# Substitutions in a nanobody designed against an SMI1/KNR4 family protein

The target is an SMI1/KNR4 family protein from Bacillales.

Target sequence: MDKDLFKFFNCNPPTTINVIREVEKQLNIKFPEDYTDFMLNSNGGEGQINERYLRLWEMESIVDSNGPEGYSTLEFAPGLIVIGSDGGGTAIGYDFRNNTPRLIEVDFIGLDIDSPFFSTGNFIDFVRYLYNHRYEE

Starting nanobody, numbered sequentially along the chain: EVQLVESGGGLVQTGDSLRLSCAASGSTGDFISEAWFRQAPGKQRELVARVNRDGTTKYADFAKVRFTISRDTAKQTVYLQMSSLRPEDTAVYYCAVLQEDKLYWGQGTQVTVSS

All structures and binding outcomes here are computer predictions, not measurements.

## 1. K58Y

In the K58Y mutant, the predicted interaction with the target is greatly weakened. Lys58, in the binder's CDR2, only grazes target Asp112, yet with tyrosine there the model finds no reliable binding arrangement. Losing a positive charge near that aspartate may contribute, but so light a contact hardly explains the drop.

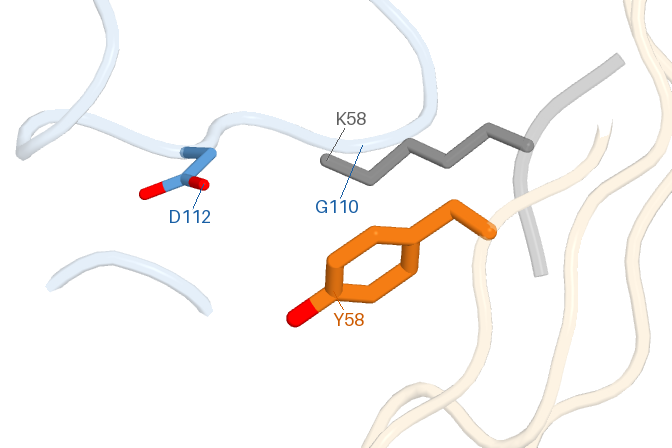
K58Y near target Gly110 and Asp112, with the old side chain gray, the new one orange and target residues blue. Each close-up shows one of several predicted models, with close polar atoms joined by dashes; the text counts only contacts that most of the models share.

## 2. R50D

As for R50D, it is predicted to bind much more loosely. Arg50 in CDR2 lies against target Asp107 and forms a salt bridge with it. Aspartate replaces that attraction with a likely repulsion, and the mutant cannot be placed with confidence.

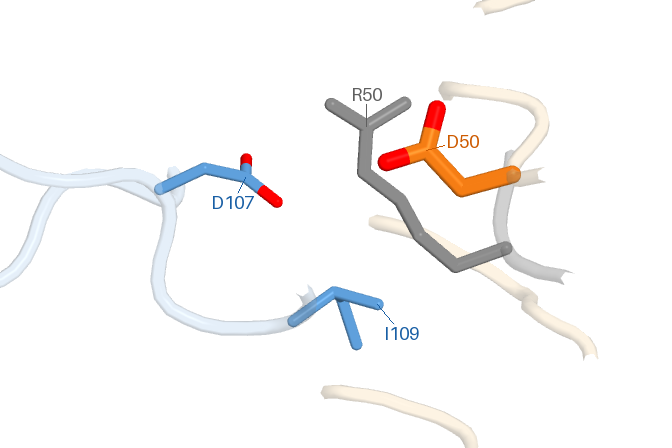
R50D with target Asp107 and Ile109.

## 3. N52D

Here's the deal with N52D: it is expected to bind worse. Asn52, also in CDR2, just brushes target Asp107. Aspartate has nearly the same shape, so the negative charge is the probable reason the modelled complex becomes uncertain.

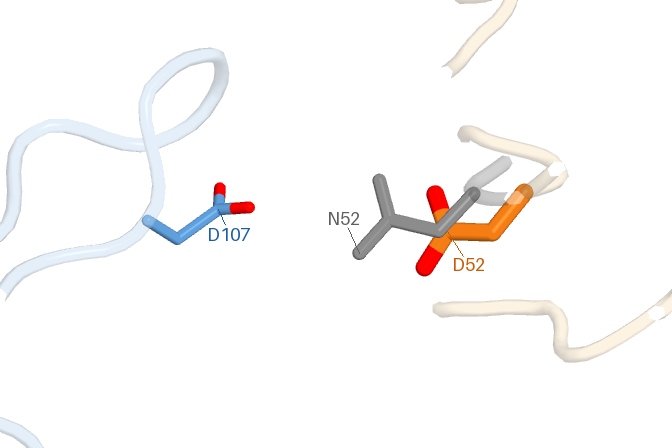
N52D beside target Asp107.

## 4. N52D and L98V

Let's talk about N52D with L98V. The pair badly hurts predicted binding, leaving no dependable pose. Leu98 in CDR3 rests on target Phe108 and Ile109. Since this mutant fares worse than N52D alone, the shorter, β-branched valine seems to add a cost of its own.

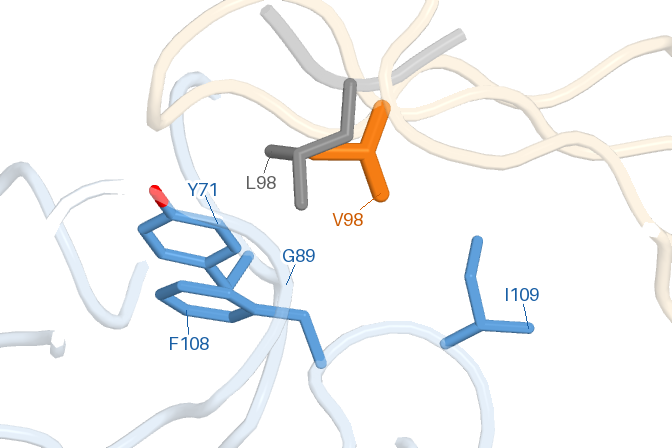
L98V among target Tyr71, Gly89, Phe108 and Ile109.

## 5. L98P and E100D

With L98P and E100D, the modelled interaction is far weaker, and the binder's placement is unresolved. Proline removes the leucine that meets target Phe108 and Ile109 and constrains the CDR3 backbone. Neighboring Glu100 only skims target Arg55, and aspartate keeps its charge. Proline is the likelier culprit, though this mutant doesn't separate them.

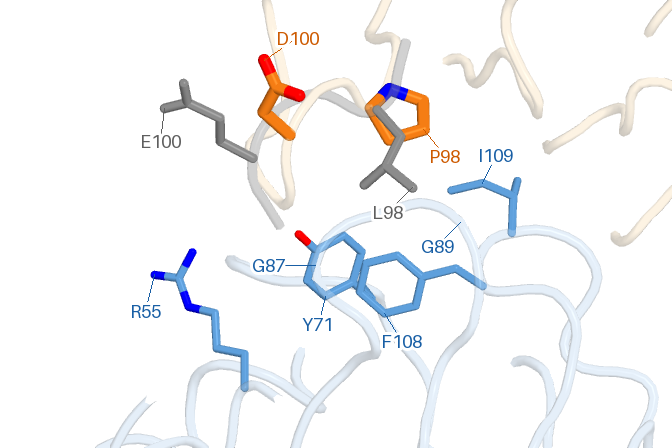
L98P and E100D with target Arg55, Tyr71, Phe108 and Ile109.

## 6. S33N and E100M

Regarding S33N plus E100M, the prediction is much looser binding. Ser33 in CDR1 sits against target Ile109, where asparagine's polar amide may fit poorly. Methionine meanwhile removes a negative charge near target Arg55. Either could be why no convincing complex emerges.

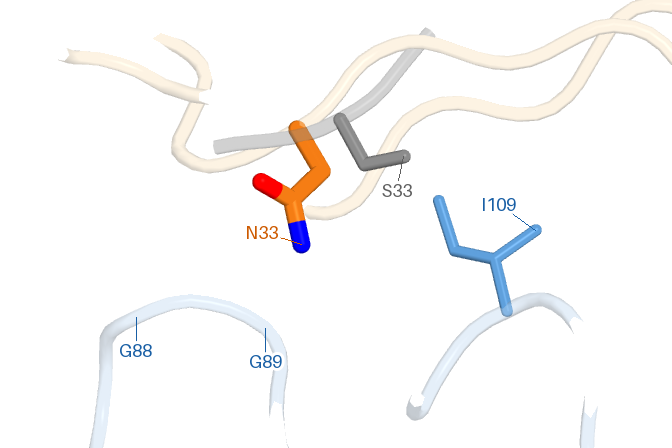
S33N near target Gly88, Gly89 and Ile109.

## 7. R50H and K102R

The story with R50H and K102R is that they make predicted binding worse. Histidine is shorter than arginine and mostly neutral, so it is unlikely to keep the salt bridge to target Asp107. Lys102 in CDR3 has a backbone hydrogen bond with target Tyr71, which arginine could in principle retain. That points toward position 50, but the pose is too uncertain to check.

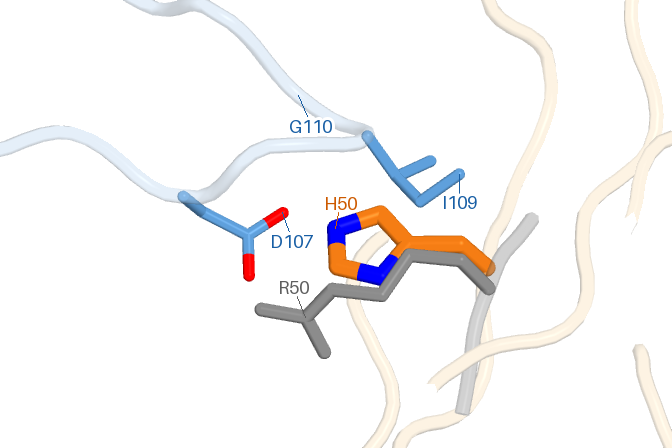
R50H with target Asp107, Ile109 and Gly110.

## 8. K102F

Now take K102F. It leaves predicted binding about the same. The backbone hydrogen bond with target Tyr71 gives way to a glancing contact, so neither that bond nor the lysine's charge appears essential. The starting sequence remains the working design.

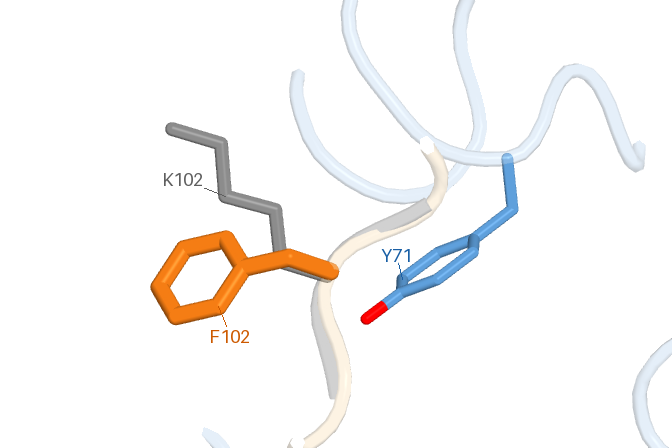
K102F beside target Tyr71.

## 9. D101Q and K102F

In the D101Q, K102F mutant, the computed interaction is sharply weakened, with no trustworthy pose. Asp101 in CDR3 lies against target Arg55 and forms a salt bridge with it, hydrogen bonds to target Trp57 and Ser85, and has a backbone hydrogen bond with target Tyr71. K102F alone is tolerated, which implicates D101Q. A longer, neutral amide presumably cannot replace the carboxylate in this network.

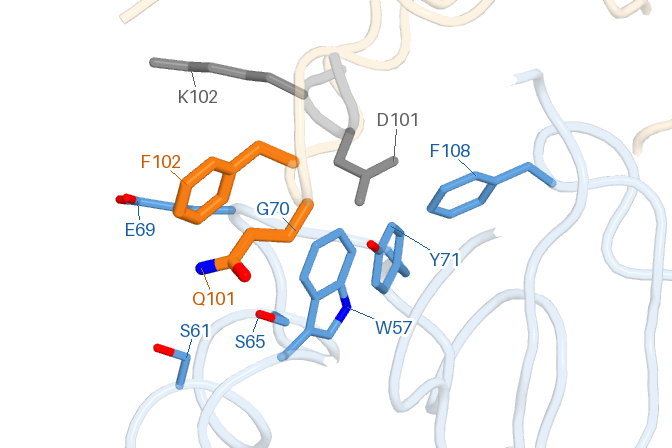
D101Q and K102F with target residues including Trp57, Gly70, Tyr71 and Phe108.

## 10. I32G and K58R

As for I32G with K58R, it is expected to bind far more loosely, and the model cannot settle on a placement. Glycine removes the CDR1 side chain that covers target Gly88 and may make the binder's loop floppier. Arginine keeps the positive charge near target Asp112. It looks the milder substitution, but its effect isn't isolated.

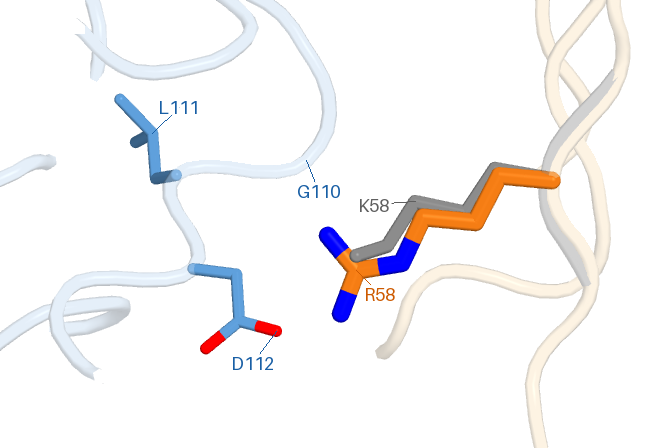
K58R, with the mutant laid onto the earlier design's pose, near target Gly110, Leu111 and Asp112.

## 11. R50K and L98Y

Here's what happens with R50K and L98Y: predicted binding is much worse. Lysine stays positive but lacks arginine's broad, flat end for lying against target Asp107. Tyrosine may be too bulky for leucine's place by target Phe108 and Ile109. Without a credible pose, neither explanation can be confirmed.

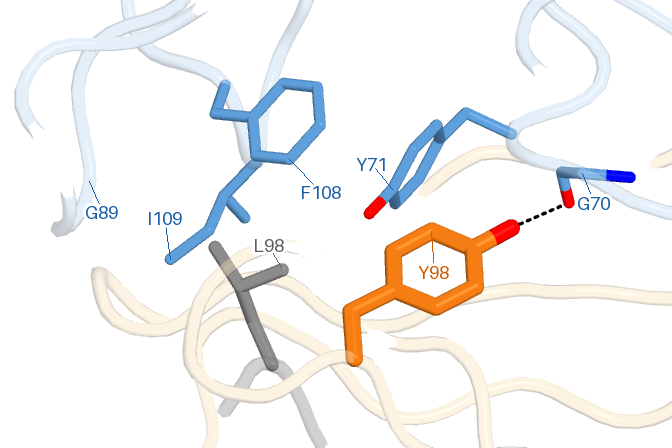
L98Y among target Gly70, Tyr71, Gly89, Phe108 and Ile109.

## 12. R50N and L103I

Consider R50N with L103I. Together they hurt predicted binding and leave the complex poorly defined. Asparagine gives up both reach and charge toward target Asp107. Leu103 in CDR3 nestles against target Tyr71 and Ile109, and isoleucine's different branching could disturb that fit.

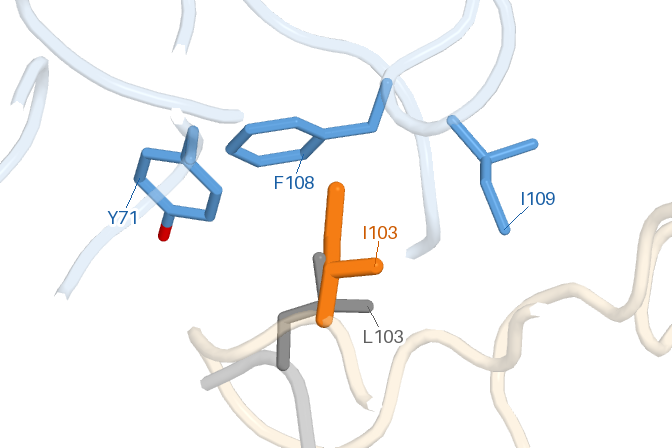
L103I with target Tyr71, Phe108 and Ile109.

## 13. N52Q

With N52Q, the predicted interaction is strengthened. Asparagine only brushes target Asp107, while glutamine, a methylene longer, also reaches target Gly88 and Gly89. These light contacts only partly explain the gain, but a longer neutral amide seems to suit this spot better than the acid in N52D. This mutant becomes the working design.

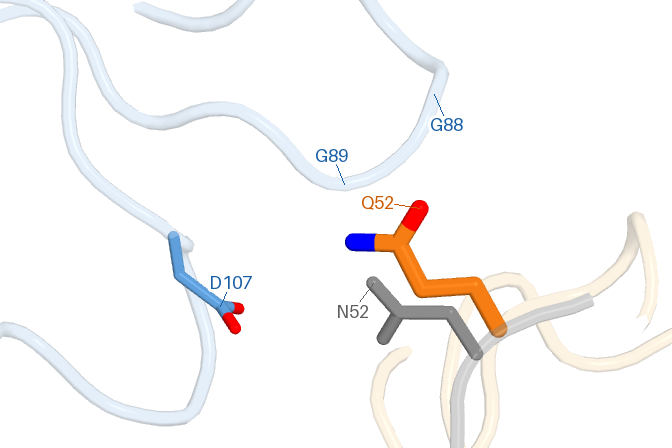
N52Q near target Gly88, Gly89 and Asp107.

## 14. I32Q and E100D

Regarding I32Q plus E100D, the model predicts tighter binding than for the working design. Ile32 simply rests on target Gly88, whereas Gln32 spans Gly87 and Gly88 and hydrogen bonds to the Gly88 backbone. Glycines leave their backbone accessible, which plausibly suits an amide.

Asp100, like the glutamate before it, only skims target Arg55. Elsewhere, binder Asp101 gains contact with target Phe108, and binder Trp105 loses contact with target Phe76. Gln32 shows the clearer change, but credit belongs to the pair, and both are carried forward.

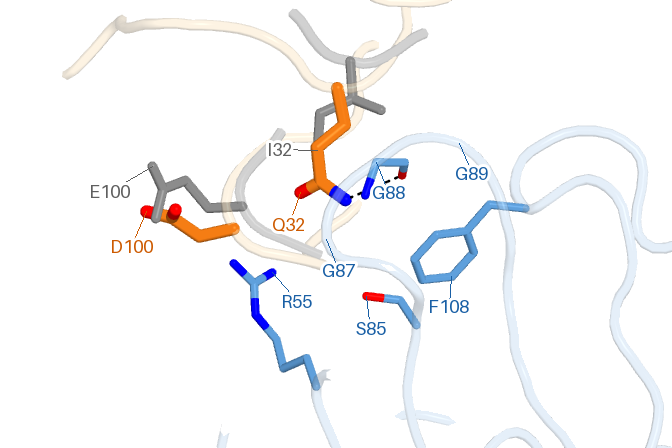
I32Q and E100D with target Arg55, Gly87, Gly88 and Phe108.

## 15. Q32E

The upshot of Q32E is worse predicted binding. Glutamate only grazes target Gly87, Gly88 and Gly89, and the hydrogen bond to the Gly88 backbone disappears. The shape hardly changes, so the likely cause is trading an amide, which can donate a hydrogen bond, for a charged group that cannot.

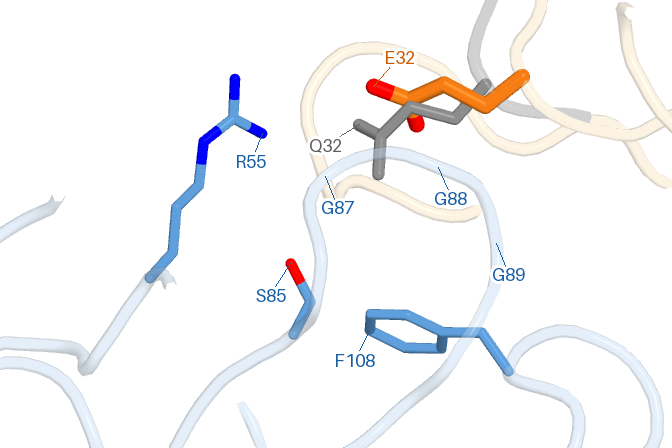
Q32E beside target Gly87, Gly88 and Gly89.

## 16. L98T and K102A

Let's look at L98T with K102A. They severely hurt predicted binding, and no clear pose remains. In the working design, Leu98 leans on target Phe108, while Lys102 hardly meets target Tyr71. Position 102 has already tolerated phenylalanine, so the smaller, polar threonine at 98 is the stronger suspect.

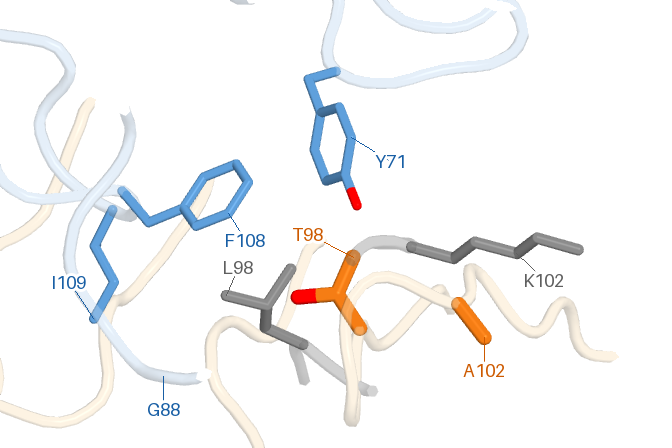
L98T and K102A with target Tyr71, Gly88, Phe108 and Ile109.

## 17. Q32E and L98V

In the Q32E, L98V mutant, the modelled interaction is greatly weakened. Glu32 lies against target Gly88 but loses the hydrogen bond and the contact with Gly87. Val98 meets both target Phe108 and Ile109, and binder Gln52 gains a hydrogen bond to target Asp107. The drop exceeds that of Q32E alone, again suggesting that valine is costly, although its contacts don't show why.

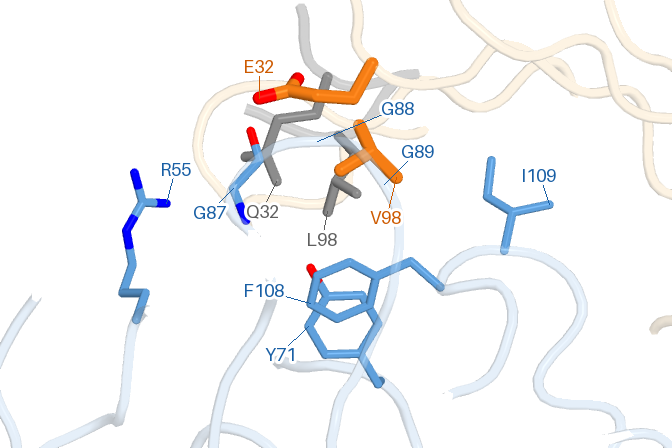
Q32E and L98V with target Gly87, Gly88, Phe108 and Ile109.

## 18. S33R and R50Y

As for S33R with R50Y, it is predicted to bind more tightly. Ser33 rests only on target Ile109. Arg33 lies along target Gly89, Asp107 and Ile109, hydrogen bonds to the Gly88 backbone, and forms a salt bridge with Asp107. Tyr50 gives up Arg50's salt bridge, but keeps its contacts with target Asp107 and Ile109 and extends to Gly110.

The salt bridge has effectively moved from CDR2 to CDR1. That may be why Arg50 is replaceable here, since none of the earlier mutants at 50 supplies a new arginine at 33. Neither substitution is tested alone.

Around them, binder Phe37 picks up target Phe76, binder Leu47 picks up target Ile109, and binder Gln52 hydrogen bonds to target Asp107. Binder Gln32 loses its packing on target Gly87 and its hydrogen bond to Gly88, and binder Ala35 leaves target Ile109. Both substitutions are kept.

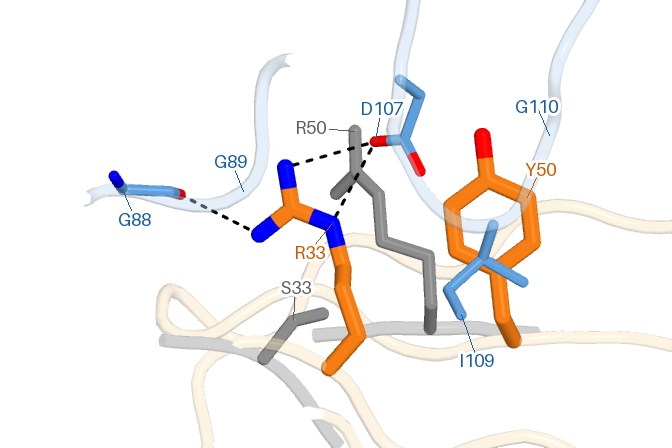
S33R and R50Y with target Gly88, Gly89, Asp107, Ile109 and Gly110.

## The final design

The best design carries I32Q, S33R, R50Y, N52Q and E100D. Its predicted binding is far better than the starting nanobody's, and its interface is modelled with confidence.

Final sequence: EVQLVESGGGLVQTGDSLRLSCAASGSTGDFQREAWFRQAPGKQRELVAYVQRDGTTKYADFAKVRFTISRDTAKQTVYLQMSSLRPEDTAVYYCAVLQDDKLYWGQGTQVTVSS

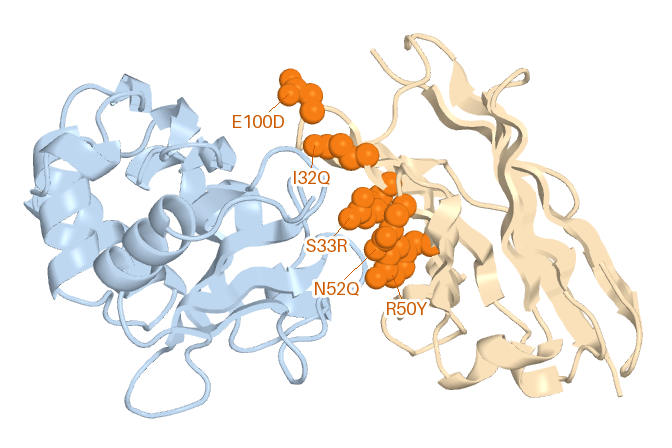
The final complex, with the target pale blue, the binder pale orange and the side chains that differ from the start as orange spheres.

## What this target wants from a binder

The predictions favor complementary charges at the target's strand residues Asp107 and Arg55. Asp107 pairs with binder Arg33, supported by a neutral hydrogen-bonding Gln52 and an aromatic Tyr50. Arg55 forms salt bridges with binder Asp100 and Asp101, and Asp101 also hydrogen bonds to target Ser85.

At the target's glycine-rich loop, they favor side chains that can hydrogen bond to the backbone. In the final model, binder Gln32 bonds to Gly87 and binder Arg33 to Gly88.

The target's hydrophobic residues call for well-fitted nonpolar partners. Binder Leu98 meets Phe108 and binder Leu103 meets Tyr71. The nanobody's framework contributes too, with Phe37 and Leu47 on target Ile109, and Phe37, Arg45 and Trp105 on the helix residue Phe76.

On the binder, the predictions argue against acids at 32, 50 or 52, giving up Asp101, and removing Arg50 without another partner for target Asp107. Leu98 and Lys58 are best left alone, since every mutant that changes either fares much worse, though usually alongside another substitution. Position 102 appears more forgiving, at least of phenylalanine.